# Antibody substitutions against a BON domain-containing protein

The target is a BON domain-containing protein from unclassified Verrucomicrobiota, possibly a single domain of it: MTKAELHIQNHASAFTSQERFRRIRFRADKTGTDSILIEGYVANYDNFHALKEDWEKTNPPCVTNVFVHVDPQR

The starting antibody Fv, numbered sequentially along each chain, is: VH: QVQLVQSGAEVKKPGASVKVSCKASGYTFKYSFMNWVRQAPGQGLEWMGWILPFFDSINYAQKVQGRVTMTADTSTSTAYMDLRSLRSDDTAVYYCARLPQYLDPEDGDPPSVWGQGTTVTVSS VL: DIVMTQTPLSLSVTPGQPASISCKSSQSVQEDDGYNYLYWYLQKPGQPPQLLIYEGSNRASGVPDRFSGSGSGTDFTLKISRVEAEDVGIYYCMQARSAKNTFGQGTKVEIK

Computed backbone of the complex, before any changes:
């Protein structure tokens, strides 16, 4: 299990269990890459900021790539 | 009202580097993806990568991975694309672009704004 | 990477006649909420690309109603009901479902 996979296993559910982040997914490269990808949607810029702040507090062990959009209808 | 204005044309020799700038206005620069797309003479569009400044998040196309660096300066709302170890097949028009990924209900249309293009010619 | 395949790669059309362009993706570009992250662009000679169709079927502002998009999932079509001289250029489909965006090869439309 890579550092990225372990970090996702340990932290992702704390995000995806929240209504504001229910459309957020976390992935790691299955080949053992040093990157985490966060994908999905948040409803507003406050949630966008919260995602960034709370994720950084988990002290990710590697680069995080973010493909997240703000869409009030999702 | 959204505009992307790019730096001027460049002529380079093989092995050199080029840095193209893209100054954005009319939207909140740090919250939006900035894409780079190039087009060789007589060829199709080739996506090169994007940067999302708010997260310092970057994704590069595989073909240019290792030779390209994309950066953003949020204080000047300017994105940069630096391509190194230039080869003749890097001769192309380089565009910065906002590409559509969602619909903004207040604006109606998804974002789709392209810079004017920067011609980079690599010749010996 | 999601591969986008356009057919045909070139069309020569008599003015006033219809044209049809196919775009097929190697993976679905449709999200769980039903949105198709499929876009059509026209690049006129000497210009940057301009958006014609978003989400597979919606015309962008200012695009004439002779342009229509259809399809879902992996198979999409752009139709021009009556080709005019101003429609000359190269048409591209593009997907934005994945973090790595990809374009089709382009379809050159010319007037015969």
């Amino acid at each position: 299990m890579t550092k990225a996979e372990l970090h996702i296993q340990n932290h992702a559910s704390a995000f995806t269990s929240q209504e504001r982040f229910r459309r957020i997914r976390f992935r790691a490269d299955k080949t053992g890459t040093d990157s985490i990808l966060i994908e999905g949607y948040v409803a507003n810029y406050d949630n966008f900021h919260a995602l960034k702040e709370d994720w950084e507090k988990t002290n990710p062990p590697c680069v995080t790539n973010v493909f997240v959009h703000v869409d009030p209808q999702r | 009202q959204v505009q992307l204005v790019q730096s001027g044309a460049e002529v380079k020799k093989p092995g050199a580097s080029v840095k193209v700038s893209c100054k954005a206005s009319g939207y909140t620069f740090k919250y939006s993806f900035m894409n780079w797309v190039r087009q060789a003479p007589g060829q199709g569009l080739e996506w090169m990568g994007w940067i999302l400044p708010f997260f310092d998040s970057i994704n590069y196309a595989q073909k240019v991975q290792g030779r390209v660096t994309m950066t953003a300066d949020t204080s000047t709302s300017t994105a940069y694309m630096d391509l190194r170890s230039l080869r003749s097949d890097d001769t192309a028009v380089y565009y910065c672009a906002r590409l559509p990924q969602y619909l903004d209900p207040e604006d109606g249309d998804p974002p789709s704004v392209w810079g004017q293009g920067t011609t980079v010619t690599v010749s010996s | 990477d999601i591969v986008m395949t356009q057919t045909p790669l070139s069309l020569s059309v008599t003015p006033g006649q219809p044209a049809s362009i196919s775009c097929k993706s190697s993976q679905s570009v449709q999200e769980d909420d039903g949105y198709n992250y499929l876009y059509w662009y026209l690049q006129k000679p000497g210009q940057p690309p301009q958006l014609l169709i978003y989400e597979g079927s919606n015309r962008a502002s200012g695009v004439p109603d002779r342009f229509s998009g259809s399809g879902s999932g992996t198979d999409f079509t752009l139709k021009i009901s009556r080709v005019e001289a101003e429609d000359v250029g190269i048409y591209y489909c593009m997907q934005a479902r994945s973090a790595k965006n990809t374009f089709g090869q382009g379809t050159k439309v010319e007037i015969k």

All structures and binding effects described here are computed predictions, and none has been measured.

## Heavy CDR-H2 and the light-chain loops

Does heavy Phe55Trp/light Tyr37Asp raise binding?

Prediction: It does, by a large margin. The starting antibody has no reliable modelled position on the target, whereas this design settles into one. Heavy Trp55, in CDR-H2, lies against the target's Ile38, Phe48, Leu51, Lys52, Trp55 and Val66, a mostly hydrophobic patch between helix and strands that suits a broad ring. Light Asp37, in CDR-L1, forms a salt bridge with target Arg74. Either substitution could drive the gain. This design becomes the template, the best so far and the base for further substitutions.

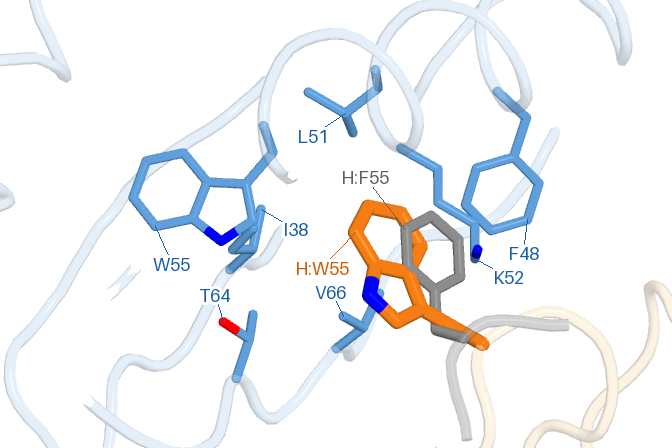
Heavy Phe55Trp, with the old side chain in gray, the new one in orange, and target residues including Phe48, Leu51 and Val66 in blue. Here and below, any dashes link polar atoms that lie close in one sampled model; only those that persist from model to model count as bonds in the text.

Can I order heavy Phe54Leu/light Ser98Arg without worrying about losing binding?

Prediction: No, binding likely drops sharply. In the template, heavy Phe54 rests on Phe48, His49 and Lys52 of the target helix, while light Ser98, in CDR-L3, only grazes target Phe67. The new design cannot be placed reliably. Leucine may cover the helix less well, or arginine may be too bulky beside Phe67. The template stays.

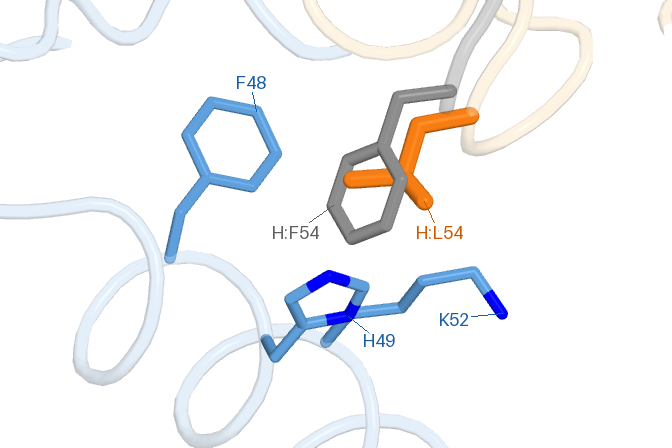
Heavy Phe54Leu with target Phe48, His49 and Lys52.

Would heavy Leu52Phe make a stronger or a weaker candidate?

Prediction: Weaker, it seems. Heavy Leu52 sits against target Val66, and phenylalanine keeps that contact while also reaching target Phe48. The contacts therefore do not explain the loss, although a rigid ring may fit this space less comfortably. The template keeps leucine.

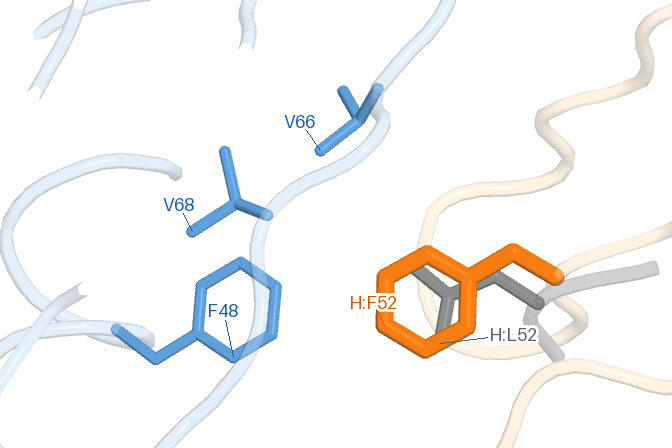
Heavy Leu52Phe with target Phe48, Val66 and Val68.

Could light Asp37Phe boost affinity for the target?

Prediction: No, it likely reduces binding greatly. The salt bridge with target Arg74 disappears, and the ring merely brushes target Tyr41. Because this substitution stands alone, it is good evidence that the position favors a small acid over an aromatic residue, probably for the charge pairing. The template keeps Asp37.

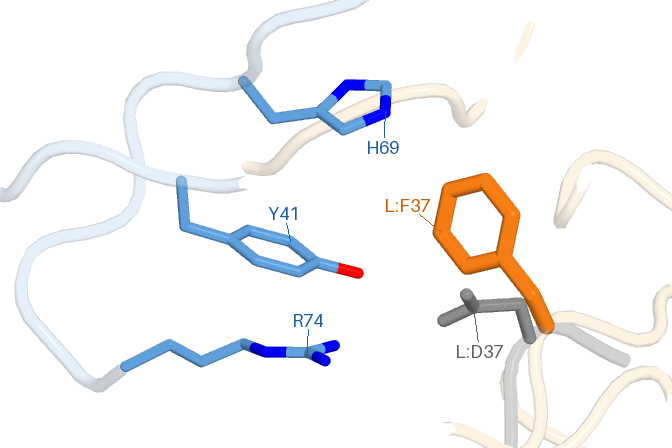
Light Asp37Phe with target Tyr41, His69 and Arg74.

## The CDR3 loops and the target's charged surface

Does heavy Gln101Glu/Leu103Pro raise binding?

Prediction: It does. In CDR-H3, heavy Glu101 keeps the glutamine's contact with target His69 but loses a backbone hydrogen bond to target Tyr41. Heavy Pro103 gives up the leucine's packing and backbone hydrogen bond with target Asp71, and only skims Asp71 and Gln73. These contacts do not account for the gain, though proline might steady the loop. Both substitutions enter the template.

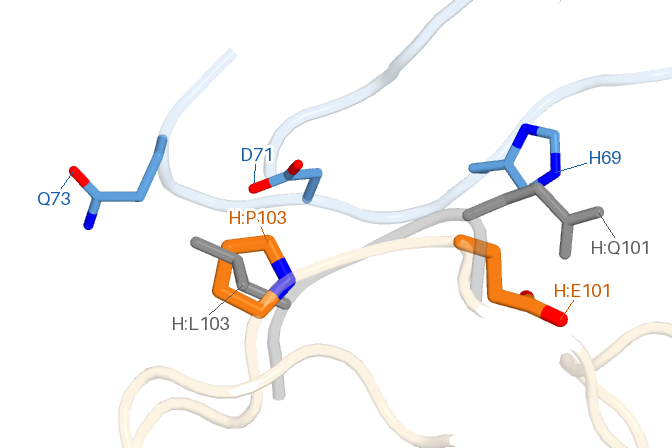
Heavy Gln101Glu/Leu103Pro with target His69, Asp71 and Gln73.

Can I order light Ala99Pro without risking a loss of binding?

Prediction: Yes, binding should improve. Light Ala99 touches Phe67 on a target strand. Proline keeps that contact and extends to target Leu37, and heavy Pro100 now meets target His69. The proline ring offers more nonpolar surface and restricts the CDR-L3 backbone, either of which could help. This design is the new template.

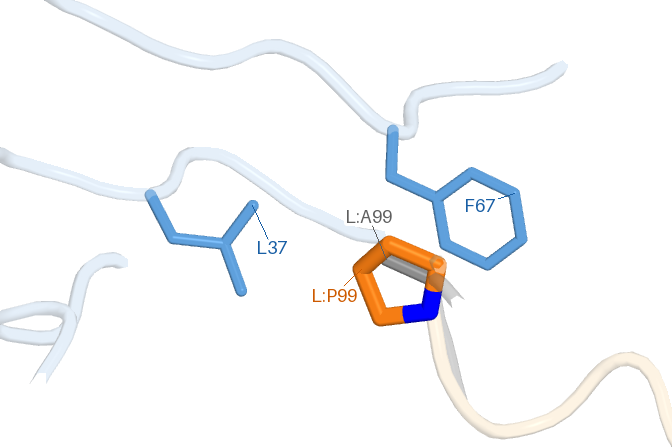
Light Ala99Pro with target Leu37 and Phe67.

Is heavy Pro103Arg/light Glu31Tyr a stronger or a weaker candidate?

Prediction: Much weaker, it seems. Light Glu31 trades a salt bridge with target Arg25 for tyrosine's packing and hydrogen bond with target Tyr41. Heavy Pro103 lies against target Gln73, whereas arginine makes only glancing contact with target Val70 and Asp71. Nearby CDR-H3 contacts with target His69 and Pro72 also rearrange or vanish. Lost charge pairing and a disturbed loop are both plausible causes. Neither substitution is kept.

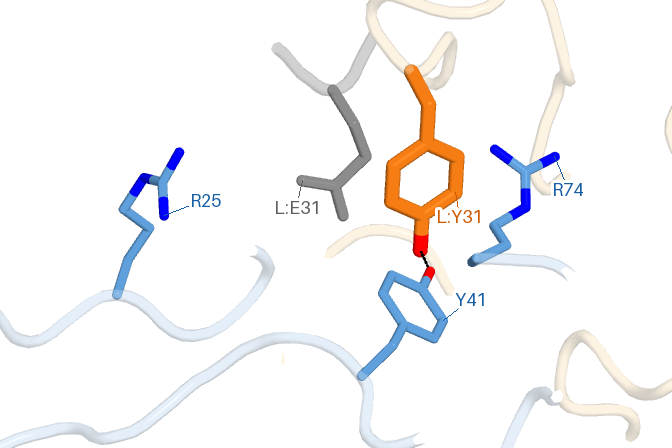
Light Glu31Tyr with target Arg25, Tyr41 and Arg74.

Could heavy Pro100Leu/light Ser98Thr boost affinity?

Prediction: No, binding likely stays level. Heavy Leu100 has a fainter contact with target His69 than proline does, and light Thr98, like serine, hardly reaches target Phe67. Both positions seem to tolerate these modest changes. The template is unchanged.

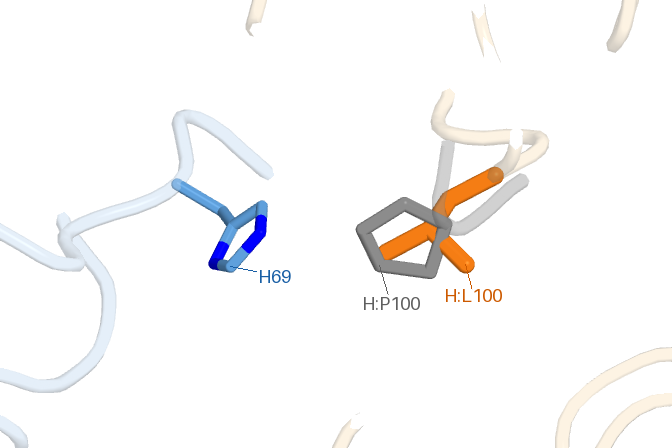
Heavy Pro100Leu with target His69.

Does heavy Asp104Asn/light Asp33Gly raise binding?

Prediction: It doesn't; it lowers it substantially. Heavy Asp104 hydrogen-bonds to target Tyr45, and light Asp33 forms salt bridges with target Arg23 and Arg74. Neither replacement holds a lasting contact. Elsewhere, heavy Phe33 loses target Val68 and heavy Thr28 loses target Tyr45, among other shifts. Removing an acid from between arginines is a likely cost, but the pair cannot be separated. Both aspartates stay in the template.

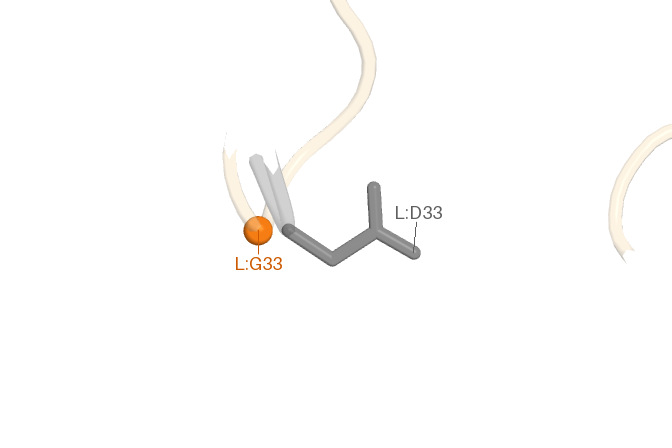
Light Asp33Gly, with the old binder overlaid on the new pose and no target residue near enough to draw.

Can I order heavy Pro100Asn/light Asn101Tyr and expect to keep binding?

Prediction: Yes, binding should improve. Light Asn101 scarcely reaches target Phe67, while tyrosine packs against it, a natural pairing of aromatic rings. Heavy Asn100 retains only a trace of proline's contact with target His69, and heavy Tyr102 leaves that histidine. Light Glu31 gains a salt bridge to target Arg23, plus packing and a hydrogen bond with target Tyr41. The tyrosine is a plausible source of the gain but is not tested alone. Both substitutions join the template.

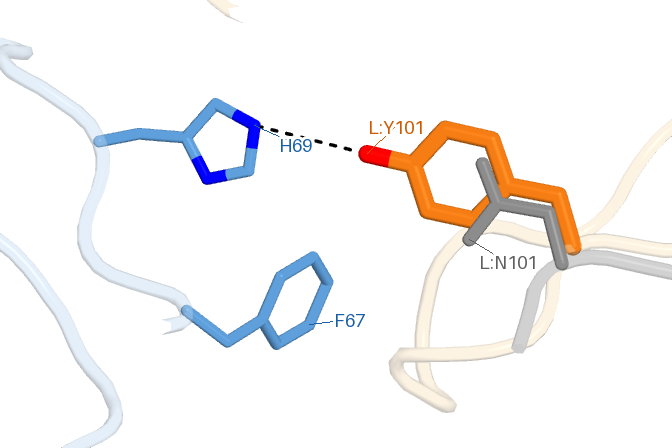
Light Asn101Tyr with target Phe67 and His69.

## The heavy-chain loops along the target's strand and helix

Would heavy Phe33His/Phe54Thr make a stronger or a weaker candidate?

Prediction: Far weaker, it seems. Heavy Phe33, in CDR-H1, covers target Phe67, Val68 and His69. Histidine loses Val68, although it adds hydrogen bonds to His69 and the backbone of target Val66. Heavy Thr54 keeps target Lys52 but gives up Phe48 and His49. The new polar contacts apparently cannot make up for the lost hydrophobic cover. The template keeps both phenylalanines.

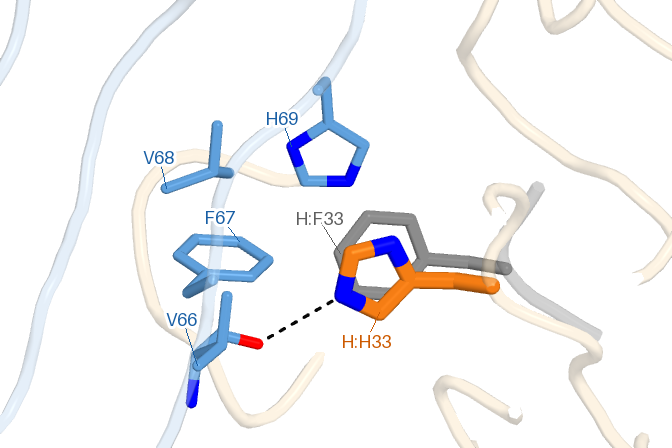
Heavy Phe33His with target Val66, Phe67, Val68 and His69.

Could heavy Tyr102Arg boost affinity?

Prediction: No, binding likely stays about the same. Heavy Tyr102 rests against Asp71 in a target loop. Arginine preserves that contact, adding a salt bridge with Asp71 and a hydrogen bond to target Gln73. Such bonds may only repay the cost of shedding water and ordering a flexible side chain. Tyrosine remains in the template.

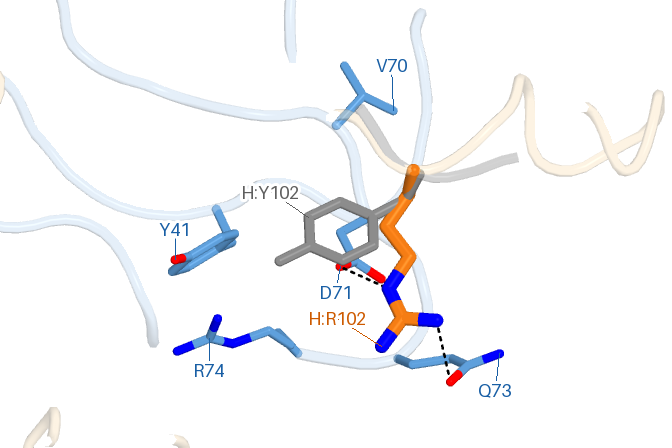
Heavy Tyr102Arg with target residues including Asp71, Gln73 and Arg74.

Does heavy Trp55Phe/Pro111Lys raise binding?

Prediction: It doesn't; binding is roughly flat. Heavy Phe55 still meets target Phe48, Leu51, Lys52 and Val66, but no longer reaches target Ile38 or Trp55. Heavy position 111 has no persistent target contact as either proline or lysine. The smaller ring seems sufficient in this setting, which hints that light Asp37 supplies much of the first design's gain. The template stays.

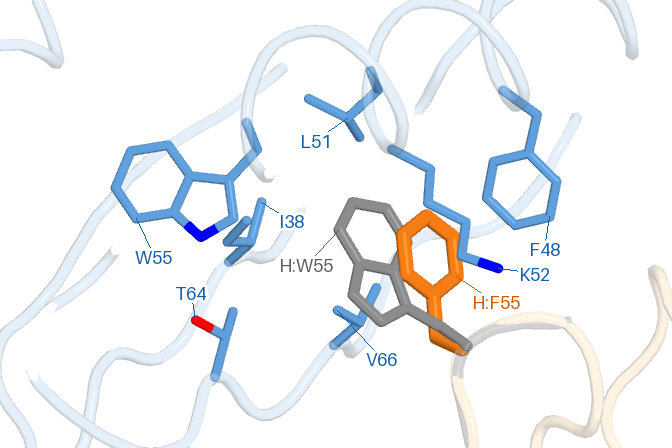
Heavy Trp55Phe with target residues including Ile38, Phe48, Trp55 and Val66.

Can I order heavy Phe33Met/Phe54Ser without worrying about losing binding?

Prediction: No, binding likely falls steeply. Heavy Met33 keeps target Phe67 and His69 but, like histidine, misses Val68. Heavy Ser54 replaces the ring's packing along the helix with a backbone hydrogen bond to target Lys52. Light Glu31 also loses its salt bridge with target Arg23. Reduced aromatic packing is again a plausible cause, at either position or both. The template is unchanged.

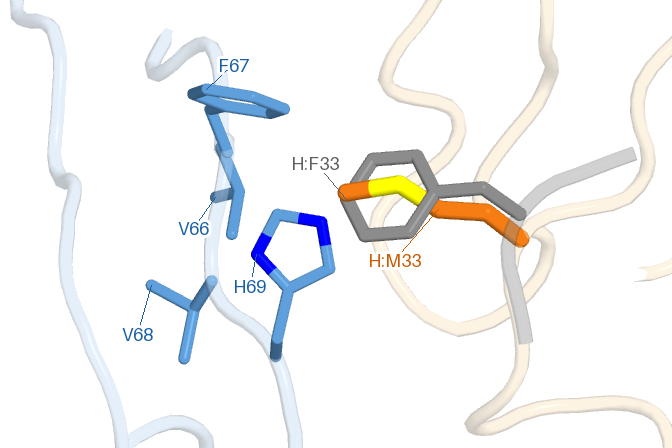
Heavy Phe33Met with target Val66, Phe67, Val68 and His69.

Is heavy Phe33Val/light Pro99Leu a stronger or a weaker candidate?

Prediction: Much weaker, it seems. In the template, heavy Phe33 and light Pro99 both press on target Phe67, and with these substitutions no dependable binding arrangement emerges. Valine and leucine are nonpolar too, so shape probably matters here: valine has less reach than phenylalanine, and leucine lacks proline's backbone constraint. Neither is carried forward.

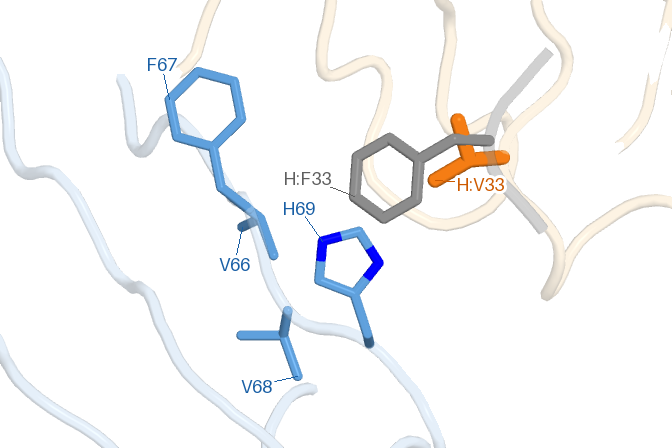
Heavy Phe33Val with target Val66, Phe67, Val68 and His69.

Could heavy Phe33Ala/Ser57Phe boost affinity?

Prediction: No, it likely reduces binding severely. Heavy Ser57, in CDR-H2, touches target Val66 and hydrogen-bonds to its backbone. Phenylalanine lacks the hydroxyl and may crowd the strand, while alanine at heavy 33 removes the ring that covers target Phe67, Val68 and His69. The model finds no convincing placement, so either explanation remains an inference. The template stays.

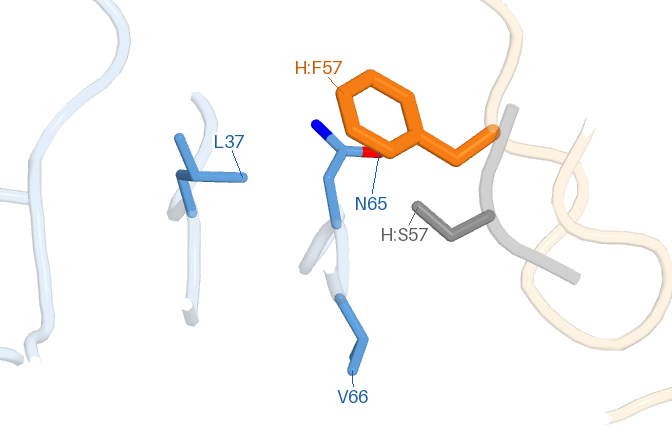
Heavy Ser57Phe with target Leu37, Asn65 and Val66.

## What this target favors

The best design carries heavy Phe55Trp/Pro100Asn/Gln101Glu/Leu103Pro and light Tyr37Asp/Ala99Pro/Asn101Tyr. It has a confidently modelled interface and is predicted to bind far better than the start.

Its sequence is: VH: QVQLVQSGAEVKKPGASVKVSCKASGYTFKYSFMNWVRQAPGQGLEWMGWILPFWDSINYAQKVQGRVTMTADTSTSTAYMDLRSLRSDDTAVYYCARLNEYPDPEDGDPPSVWGQGTTVTVSS VL: DIVMTQTPLSLSVTPGQPASISCKSSQSVQEDDGYNDLYWYLQKPGQPPQLLIYEGSNRASGVPDRFSGSGSGTDFTLKISRVEAEDVGIYYCMQARSPKYTFGQGTKVEIK

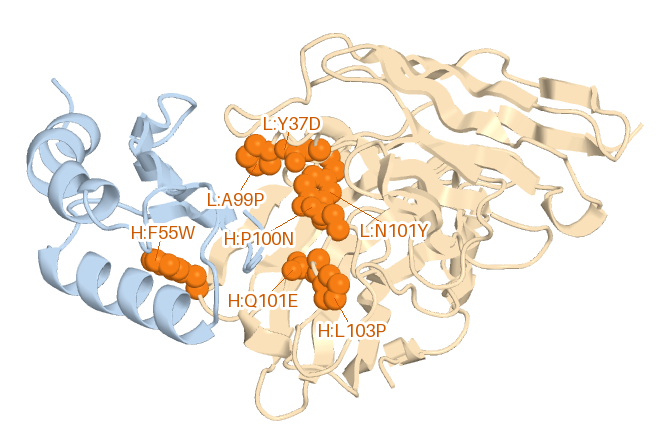
The final complex, with the target in pale blue, the binder in pale orange and side chains that differ from the start as orange spheres.

The predictions favor aromatic cover over the target's helix and strand. Heavy position 55 takes tryptophan, or apparently phenylalanine, near target Phe48, Leu51 and Val66, with heavy Phe54 alongside on the helix. Heavy Phe33, light Pro99 and light Tyr101 gather around target Phe67. Every design replacing heavy Phe33 or Phe54 fares much worse, although each also carries another substitution. Beside target Val66, the predictions prefer leucine to phenylalanine at heavy 52, and support keeping the small, hydrogen-bonding heavy Ser57.

They also favor acidic light-chain residues facing target Arg23, Arg25 and Arg74. Light Asp37 has the most direct support, while the evidence for light Glu31 and Asp33 comes from paired substitutions. CDR-H3 appears more tolerant at heavy 100 and 102, but designs that replace heavy Pro103 or Asp104 lose ground, again in pairs.

Overall, the predictions argue against shrinking the rings at heavy 33 and 54, adding bulk at heavy 52 or 57, and removing the CDR-L1 acids. An extra hydrogen bond or salt bridge does not by itself improve predicted binding.